# Substitutions in a minibinder against a RelE/ParE family toxin

The binder covers a surface where two target helices lie beside a strand, forming an aromatic and aliphatic patch bordered by polar and charged side chains. The target is a type II toxin-antitoxin system RelE/ParE family toxin from Lentilactobacillus kefiri, and the 93-residue minibinder meets it with its first two helices. All structures and binding outcomes here are computed predictions, with no measurements behind them.

Target sequence: MEKYELLYTDSFANSLDTFISDWKKLKLSQKKIDQYVQKIFELVHSLEYFSDRFADVTDLYQFDQRTRRILIGRQYAIMYRVDQKSRRVYVGSLVSQTQMNFKF

Starting binder: MSSEEASSSEANLKVMIRILRRMLNNAQEEVREAEEKKAGKEEVEDLMQFASYIMPLIERILPPFPGSEELQKLYKGVEEVIKTLDRMLKRFQ

Predicted complex (target, then binder):
Amino acid sequence: MEKYELLYTDSFANSLDTFISDWKKLKLSQKKIDQYVQKIFELVHSLEYFSDRFADVTDLYQFDQRTRRILIGRQYAIMYRVDQKSRRVYVGSLVSQTQMNFKF
Amino acid sequence: MSSEEASSSEANLKVMIRILRRMLNNAQEEVREAEEKKAGKEEVEDLMQFASYIMPLIERILPPFPGSEELQKLYKGVEEVIKTLDRMLKRFQ
């Protein structure tokens, strides 16, 4: 089983920072926030070996490149792209599942 | 390693440092708040689990960049958070 290199984008970092801030403003417990962050990294790290595992959402969001989505419960999702030639996974935006206007 | 691959690795390192710094800052704030309100054992244990999770993330990226002062500072910062939480947990023994 081939291992892919994970590359975290500025979009991922920025969106994660925003969600953490928003969760604090919504007064989610720190335990819940920590669980979300841990789950996000567990799912992202699984892409090293299972990069084709999750749904292709290129047409759903009208992306110009093949884009896949990891669902996190019913509320959130992580976008990612696979470059098979270089064996790289680009981790994109963390979004809410109702959000339709975002960049990768 | 090609020039493009080396540049991509440096860009990934910068993004990971940014993420790790945010996580450490969050953990530090959480610990300070927990001390102020004299948080219960379960809450302190949850914080310890989260802070301890940060160490494997740093350890995944540190070996390729052993001279990174920023990663070393992050590692030491997490160690100090863990020490503080360990001290807080001892109050329940």

Each design is compared with the parent, the best design so far. Target residues are always labelled as such; all others belong to the binder.

## S8I+E30H

In helix 1, S8 grazes target R88, while E30 hydrogen-bonds to target Q30 and lies near the like charge of target D34. Predicted affinity rises, and this design becomes the parent. I8 rests against target L7, and H30 keeps the hydrogen bond. Added nonpolar contact or relief of repulsion could each be responsible.

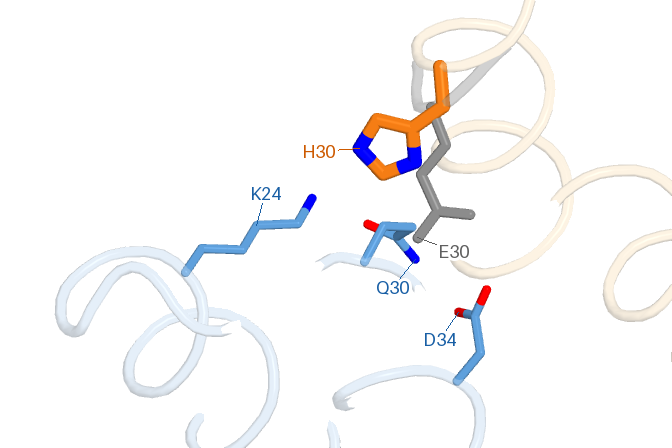
E30H with target K24, Q30 and D34; close-ups show the old side chain in gray, the new in orange and target residues in blue. These views use one predicted model apiece and draw its polar contacts as dashes; only those that persist from model to model count as bonds in the text.

## Y53F

Y53, in helix 2, lies against target Q38 and F41. Removing its hydroxyl is expected to help greatly, and the substitution is kept. F53 has the same partners, which suggests that the site suits a ring but poorly compensates a hydroxyl for its loss of water.

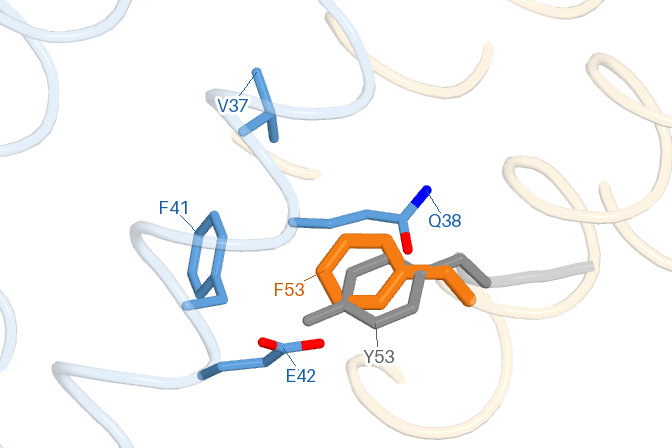
Y53F with target V37, Q38, F41 and E42.

## E42F

E42, in helix 2, makes only marginal contact with target K31. With phenylalanine, predicted affinity falls sharply, so the parent stays. F42 finds no lasting partner. Losing a negative charge near lysine or exposing a nonpolar ring may contribute, but the contacts do not explain so large a drop.

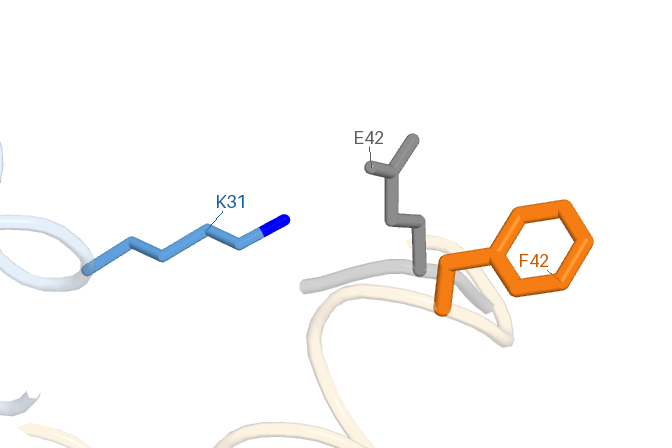
E42F with target K31.

## F53V

Valine replaces the ring that contacts target Q38 and F41. This is predicted to be damaging, and F53 is retained. V53 touches target D34, V37 and Q38, but neither it nor M23 reaches target F41. A short, branched side chain probably cannot supply the lost aromatic packing.

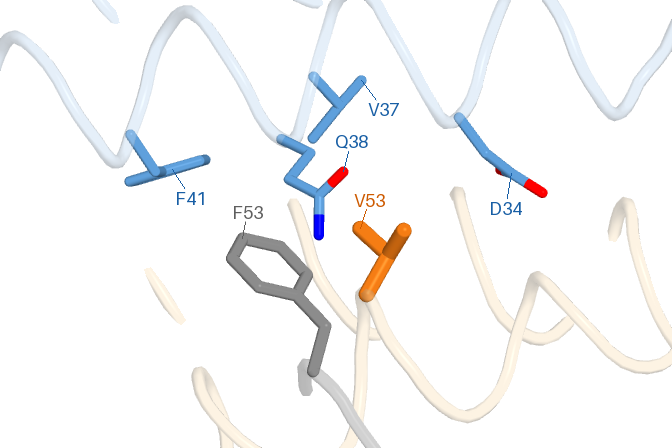
F53V with target D34, V37, Q38 and F41.

## I8V

This substitution trims one carbon from the side chain resting on target L7. Predicted affinity hardly moves, and the parent keeps I8. Valine reaches the same leucine, so the extra carbon appears dispensable.

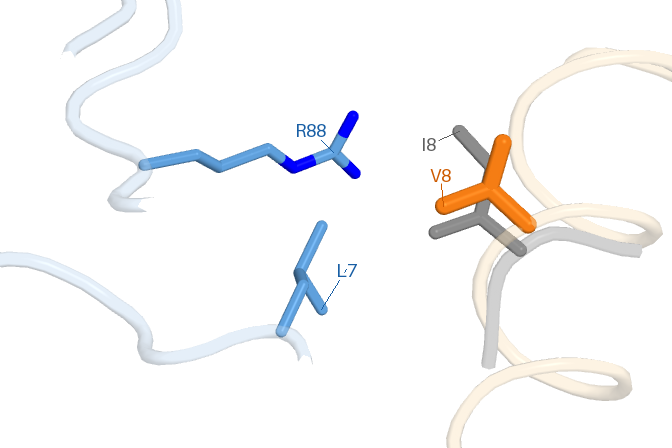
I8V with target L7 and R88.

## R18K

R18, in helix 1, hydrogen-bonds to target N14. Lysine is predicted to be tolerated, without displacing the parent. K18 forms a salt bridge with target D10 instead, and one polar contact plausibly offsets the other.

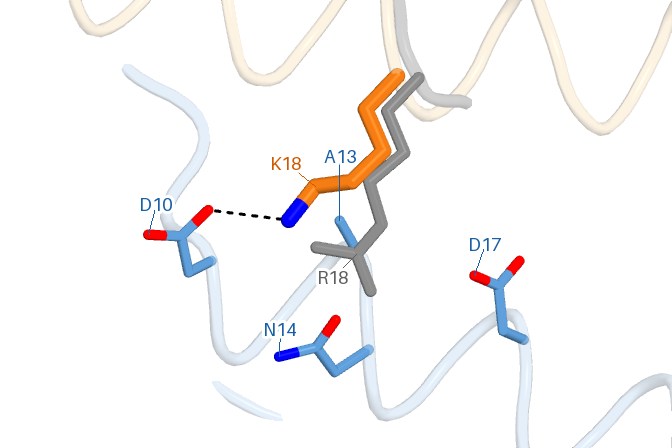
R18K with target D10, A13, N14 and D17.

## R60H

R60, in helix 2, lies against target H45, hydrogen-bonds to it and forms a salt bridge with target E48. Histidine is expected to hurt badly and is not adopted. H60 makes only a hydrogen bond to target E48. Shorter and mostly uncharged, it probably cannot serve both partners.

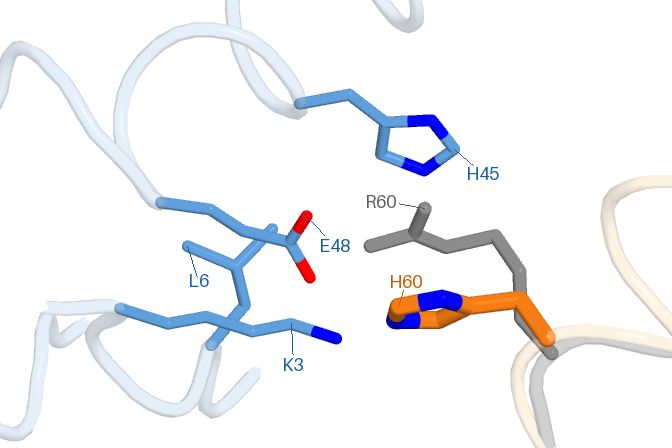
R60H with target K3, L6, H45 and E48.

## M23V

M23 extends from helix 1 to target F41. Valine is predicted to be advantageous and enters the parent. V23 contacts target V37, while nearby I19 gains contact with target Y8 and F41. The compact side chain may let the helix settle more snugly on the nonpolar patch.

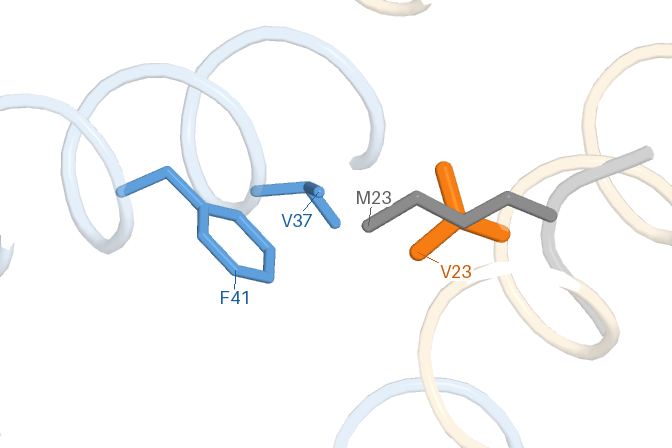
M23V with target V37 and F41.

## V15I

V15, in helix 1, sits against target Y8. Isoleucine leaves predicted affinity about level, so V15 stays. I15 additionally reaches target T9 and D10, but touching these polar residues apparently adds little.

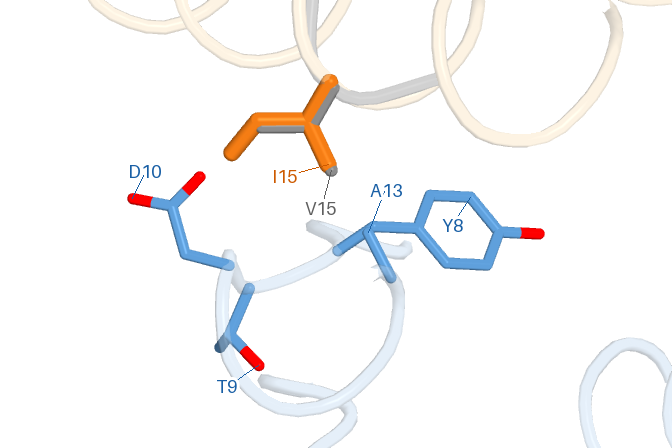
V15I with target Y8, T9, D10 and A13.

## R22K

R22, in helix 1, runs along target D17 and I20, pairing with the aspartate's charge and hydrogen-bonding to target S21. Predicted affinity falls steeply with lysine, and R22 remains. K22 preserves the packing and salt bridge but loses the hydrogen bond, and H30 loses its own to target K24. Charge alone seems insufficient; arginine's broad guanidinium group may matter.

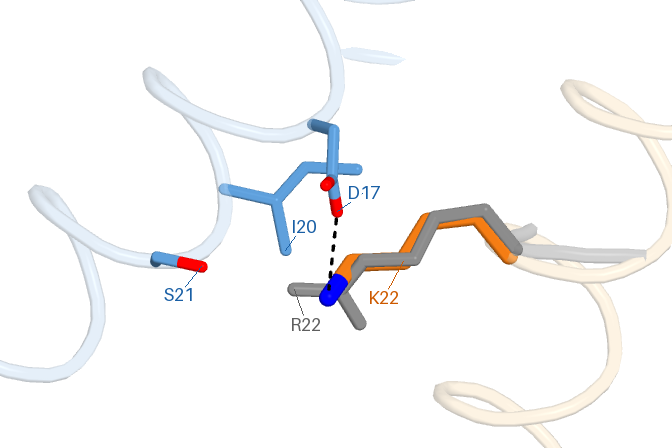
R22K with target D17, I20 and S21.

## R18K in the V23 parent

R18 now has a salt bridge to target D10 and hydrogen bonds to that residue's backbone and to target N14. The substitution is expected to make little difference, and the parent stands. K18 keeps the bridge and leans on target A13, perhaps compensating for the lost hydrogen bonds.

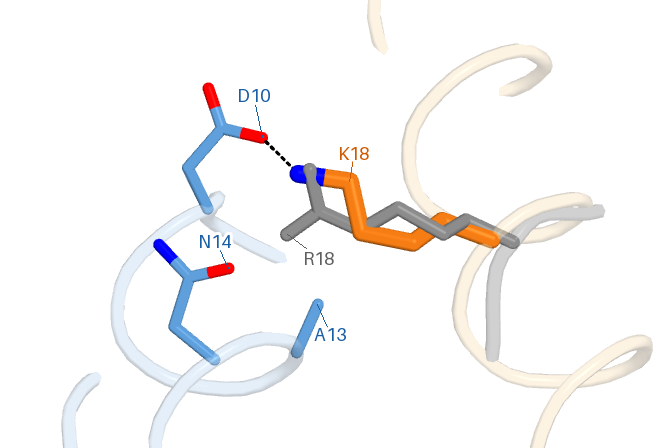
R18K with target D10, A13 and N14.

## K14R+N26L

In helix 1, K14 has no lasting target partner, whereas N26 hydrogen-bonds to target K24 and D34. Together the substitutions are expected to help, and both are carried forward. L26 nestles against target I20 and I33, V23 gains target F41, and E33 forms a salt bridge with target K24. Since R14 remains unengaged, extended nonpolar packing is the likelier cause, although neither substitution is tested alone.

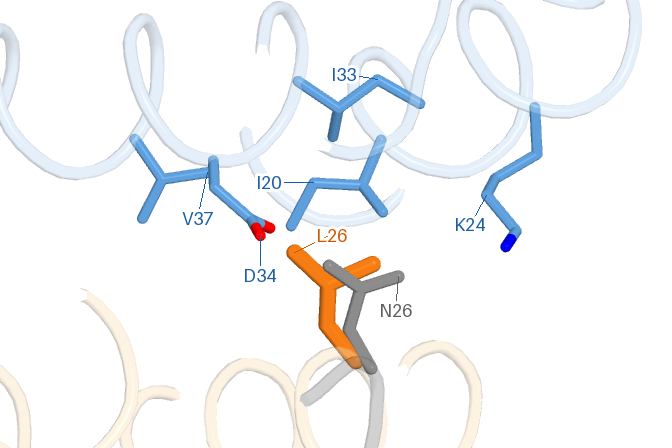
N26L with target I20, K24, I33, D34 and V37.

## R22L+F50Q

R22 contacts target I20 and pairs with target D17; F50, in helix 2, covers target D34 and V37. Predicted affinity falls, and neither substitution is kept. L22 touches target D17 without a salt bridge, and Q50 retains only target D34. Both the lost charge pair and the reduced nonpolar packing could contribute.

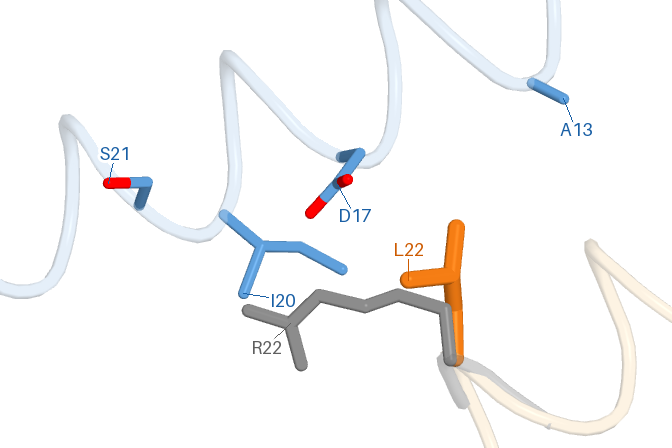
R22L with target A13, D17, I20 and S21.

## N12S+R22H

N12, in helix 1, touches target L7 and hydrogen-bonds to the backbone of target Y8, while R22 spans target D17 and I20. The combination is predicted to be damaging, leaving the parent in place. S12 preserves both contacts, but H22 loses target I20 and trades the salt bridge for a hydrogen bond. This points toward position 22 without isolating it.

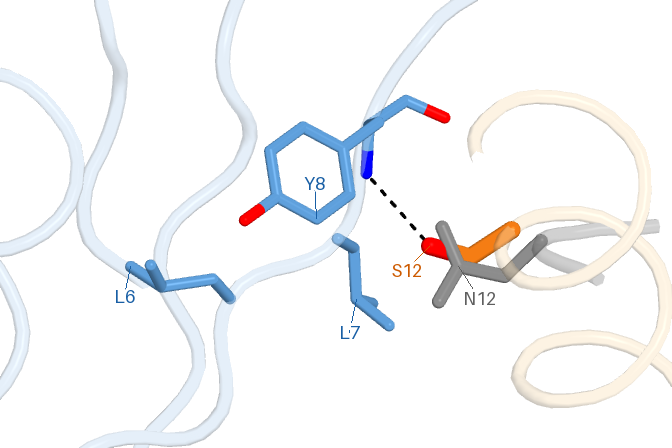
N12S with target L6, L7 and Y8.

## V15I in the R14/L26 parent

V15 still rests on target Y8. Isoleucine is predicted to be tolerated but is not carried forward. It again adds target T9 and D10, suggesting spare room that offers little reward for filling it.

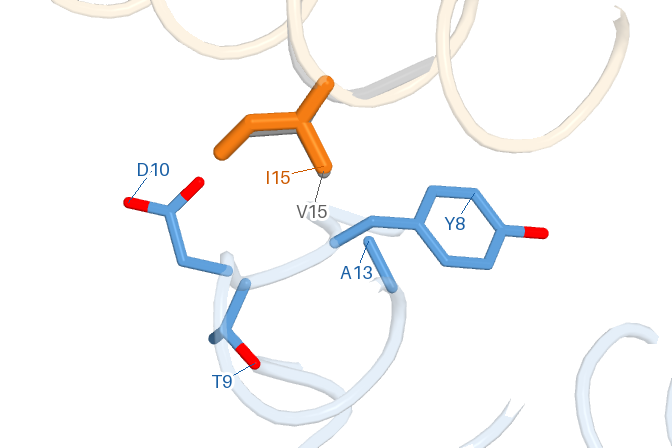
V15I beside target Y8, T9, D10 and A13.

## Q28K

Q28, in helix 1, makes no persistent contact with the target. Predicted affinity is essentially unchanged, and the parent stays. K28 is equally unengaged, which probably explains the indifference to added charge.

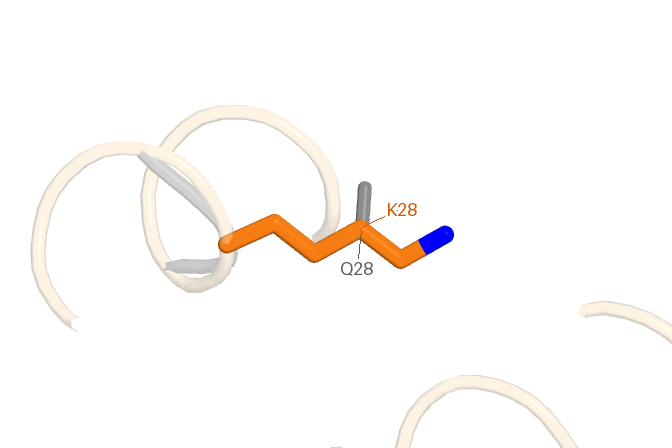
Q28K, with no target residue near enough to draw.

## L26R+E33Q

L26 lies against target I20 and I33, and E33 pairs with target K24. Replacing both is predicted to be severely damaging, so the parent is retained. R26 touches target I33, hydrogen-bonds to the backbone of target Q30 and pairs with target D34, but leaves target I20. Q33 has no steady partner, and V23 loses target V37 and F41. The new polar contacts apparently cannot repay the disturbed packing and lost salt bridge, though the substitutions' shares are unknown.

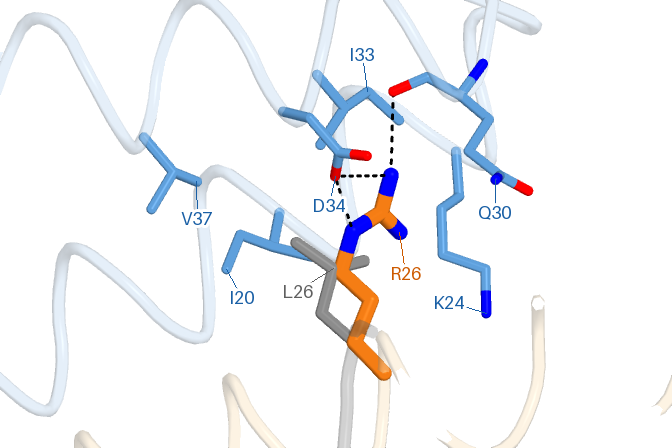
L26R with target I20, Q30, I33 and D34 among its neighbors.

## R18Q

R18 pairs with target D10, touches target A13 and hydrogen-bonds to target N14. Glutamine is expected neither to help nor to hurt, and R18 stays. Q18 keeps the latter two contacts while R14 takes over the salt bridge, which may cushion the loss of charge.

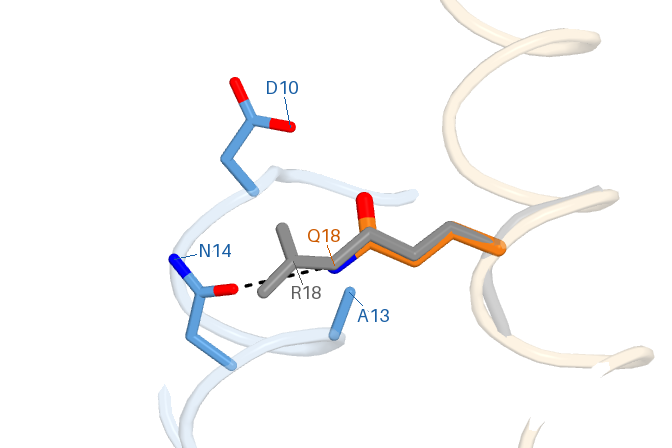
R18Q with target D10, A13 and N14.

## E4W+V15I

E4, early in helix 1, has no stable target contact, and V15 touches target Y8. Predicted affinity holds steady, and the pair is not adopted. W4 finds no partner, while I15 adds target T9 and D10 as before. Extra bulk seems to offer little at either site.

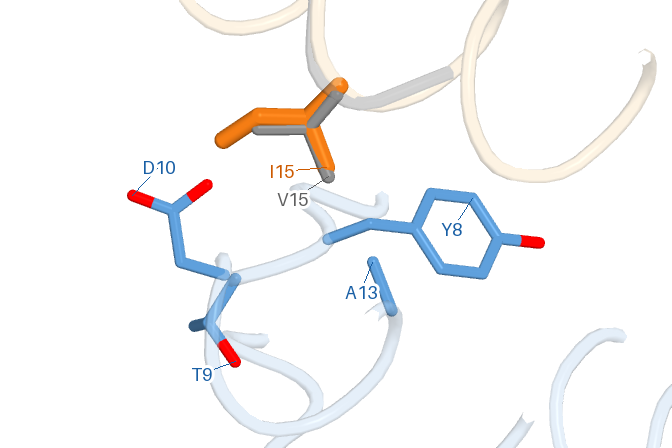
V15I near target Y8, T9, D10 and A13.

## S8I+K14R+M23V+N26L+E30H+Y53F

The best design overall carries these six substitutions. Its predicted affinity is far above that of the starting binder, and its interface is modelled with confidence.

Final binder: MSSEEASISEANLRVMIRILRRVLNLAQEHVREAEEKKAGKEEVEDLMQFASFIMPLIERILPPFPGSEELQKLYKGVEEVIKTLDRMLKRFQ

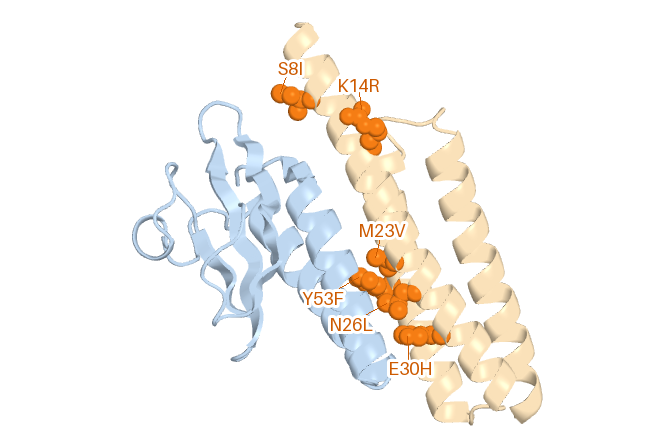
The final complex, with the target in pale blue, the binder in pale orange and side chains that differ from the start as orange spheres.

## What this target wants from a binder

The predictions favor a nonpolar center. I19 covers target Y8, F12, A13 and F41, a compact V23 meets target V37 and F41, and L26 reaches target I20 and I33. From helix 2, F50, F53 and L57 complete the patch, with phenylalanine preferred over tyrosine or valine at 53.

Around this center, they favor arginine at 22, facing target D17, and at 60, facing target H45 and E48. The best design also places E29 and E33 against target K24, D46 against target K31, and histidine at 30 beside target D34. Positions 8, 15, 18 and 28 tolerate the alternatives tried in this interface without predicted gain.

The predictions argue against shortening the arginines at 22 and 60, or replacing E42 with phenylalanine. On the weaker evidence of paired substitutions, they also discourage polar side chains at 26 and 50 and removal of the charge at 33.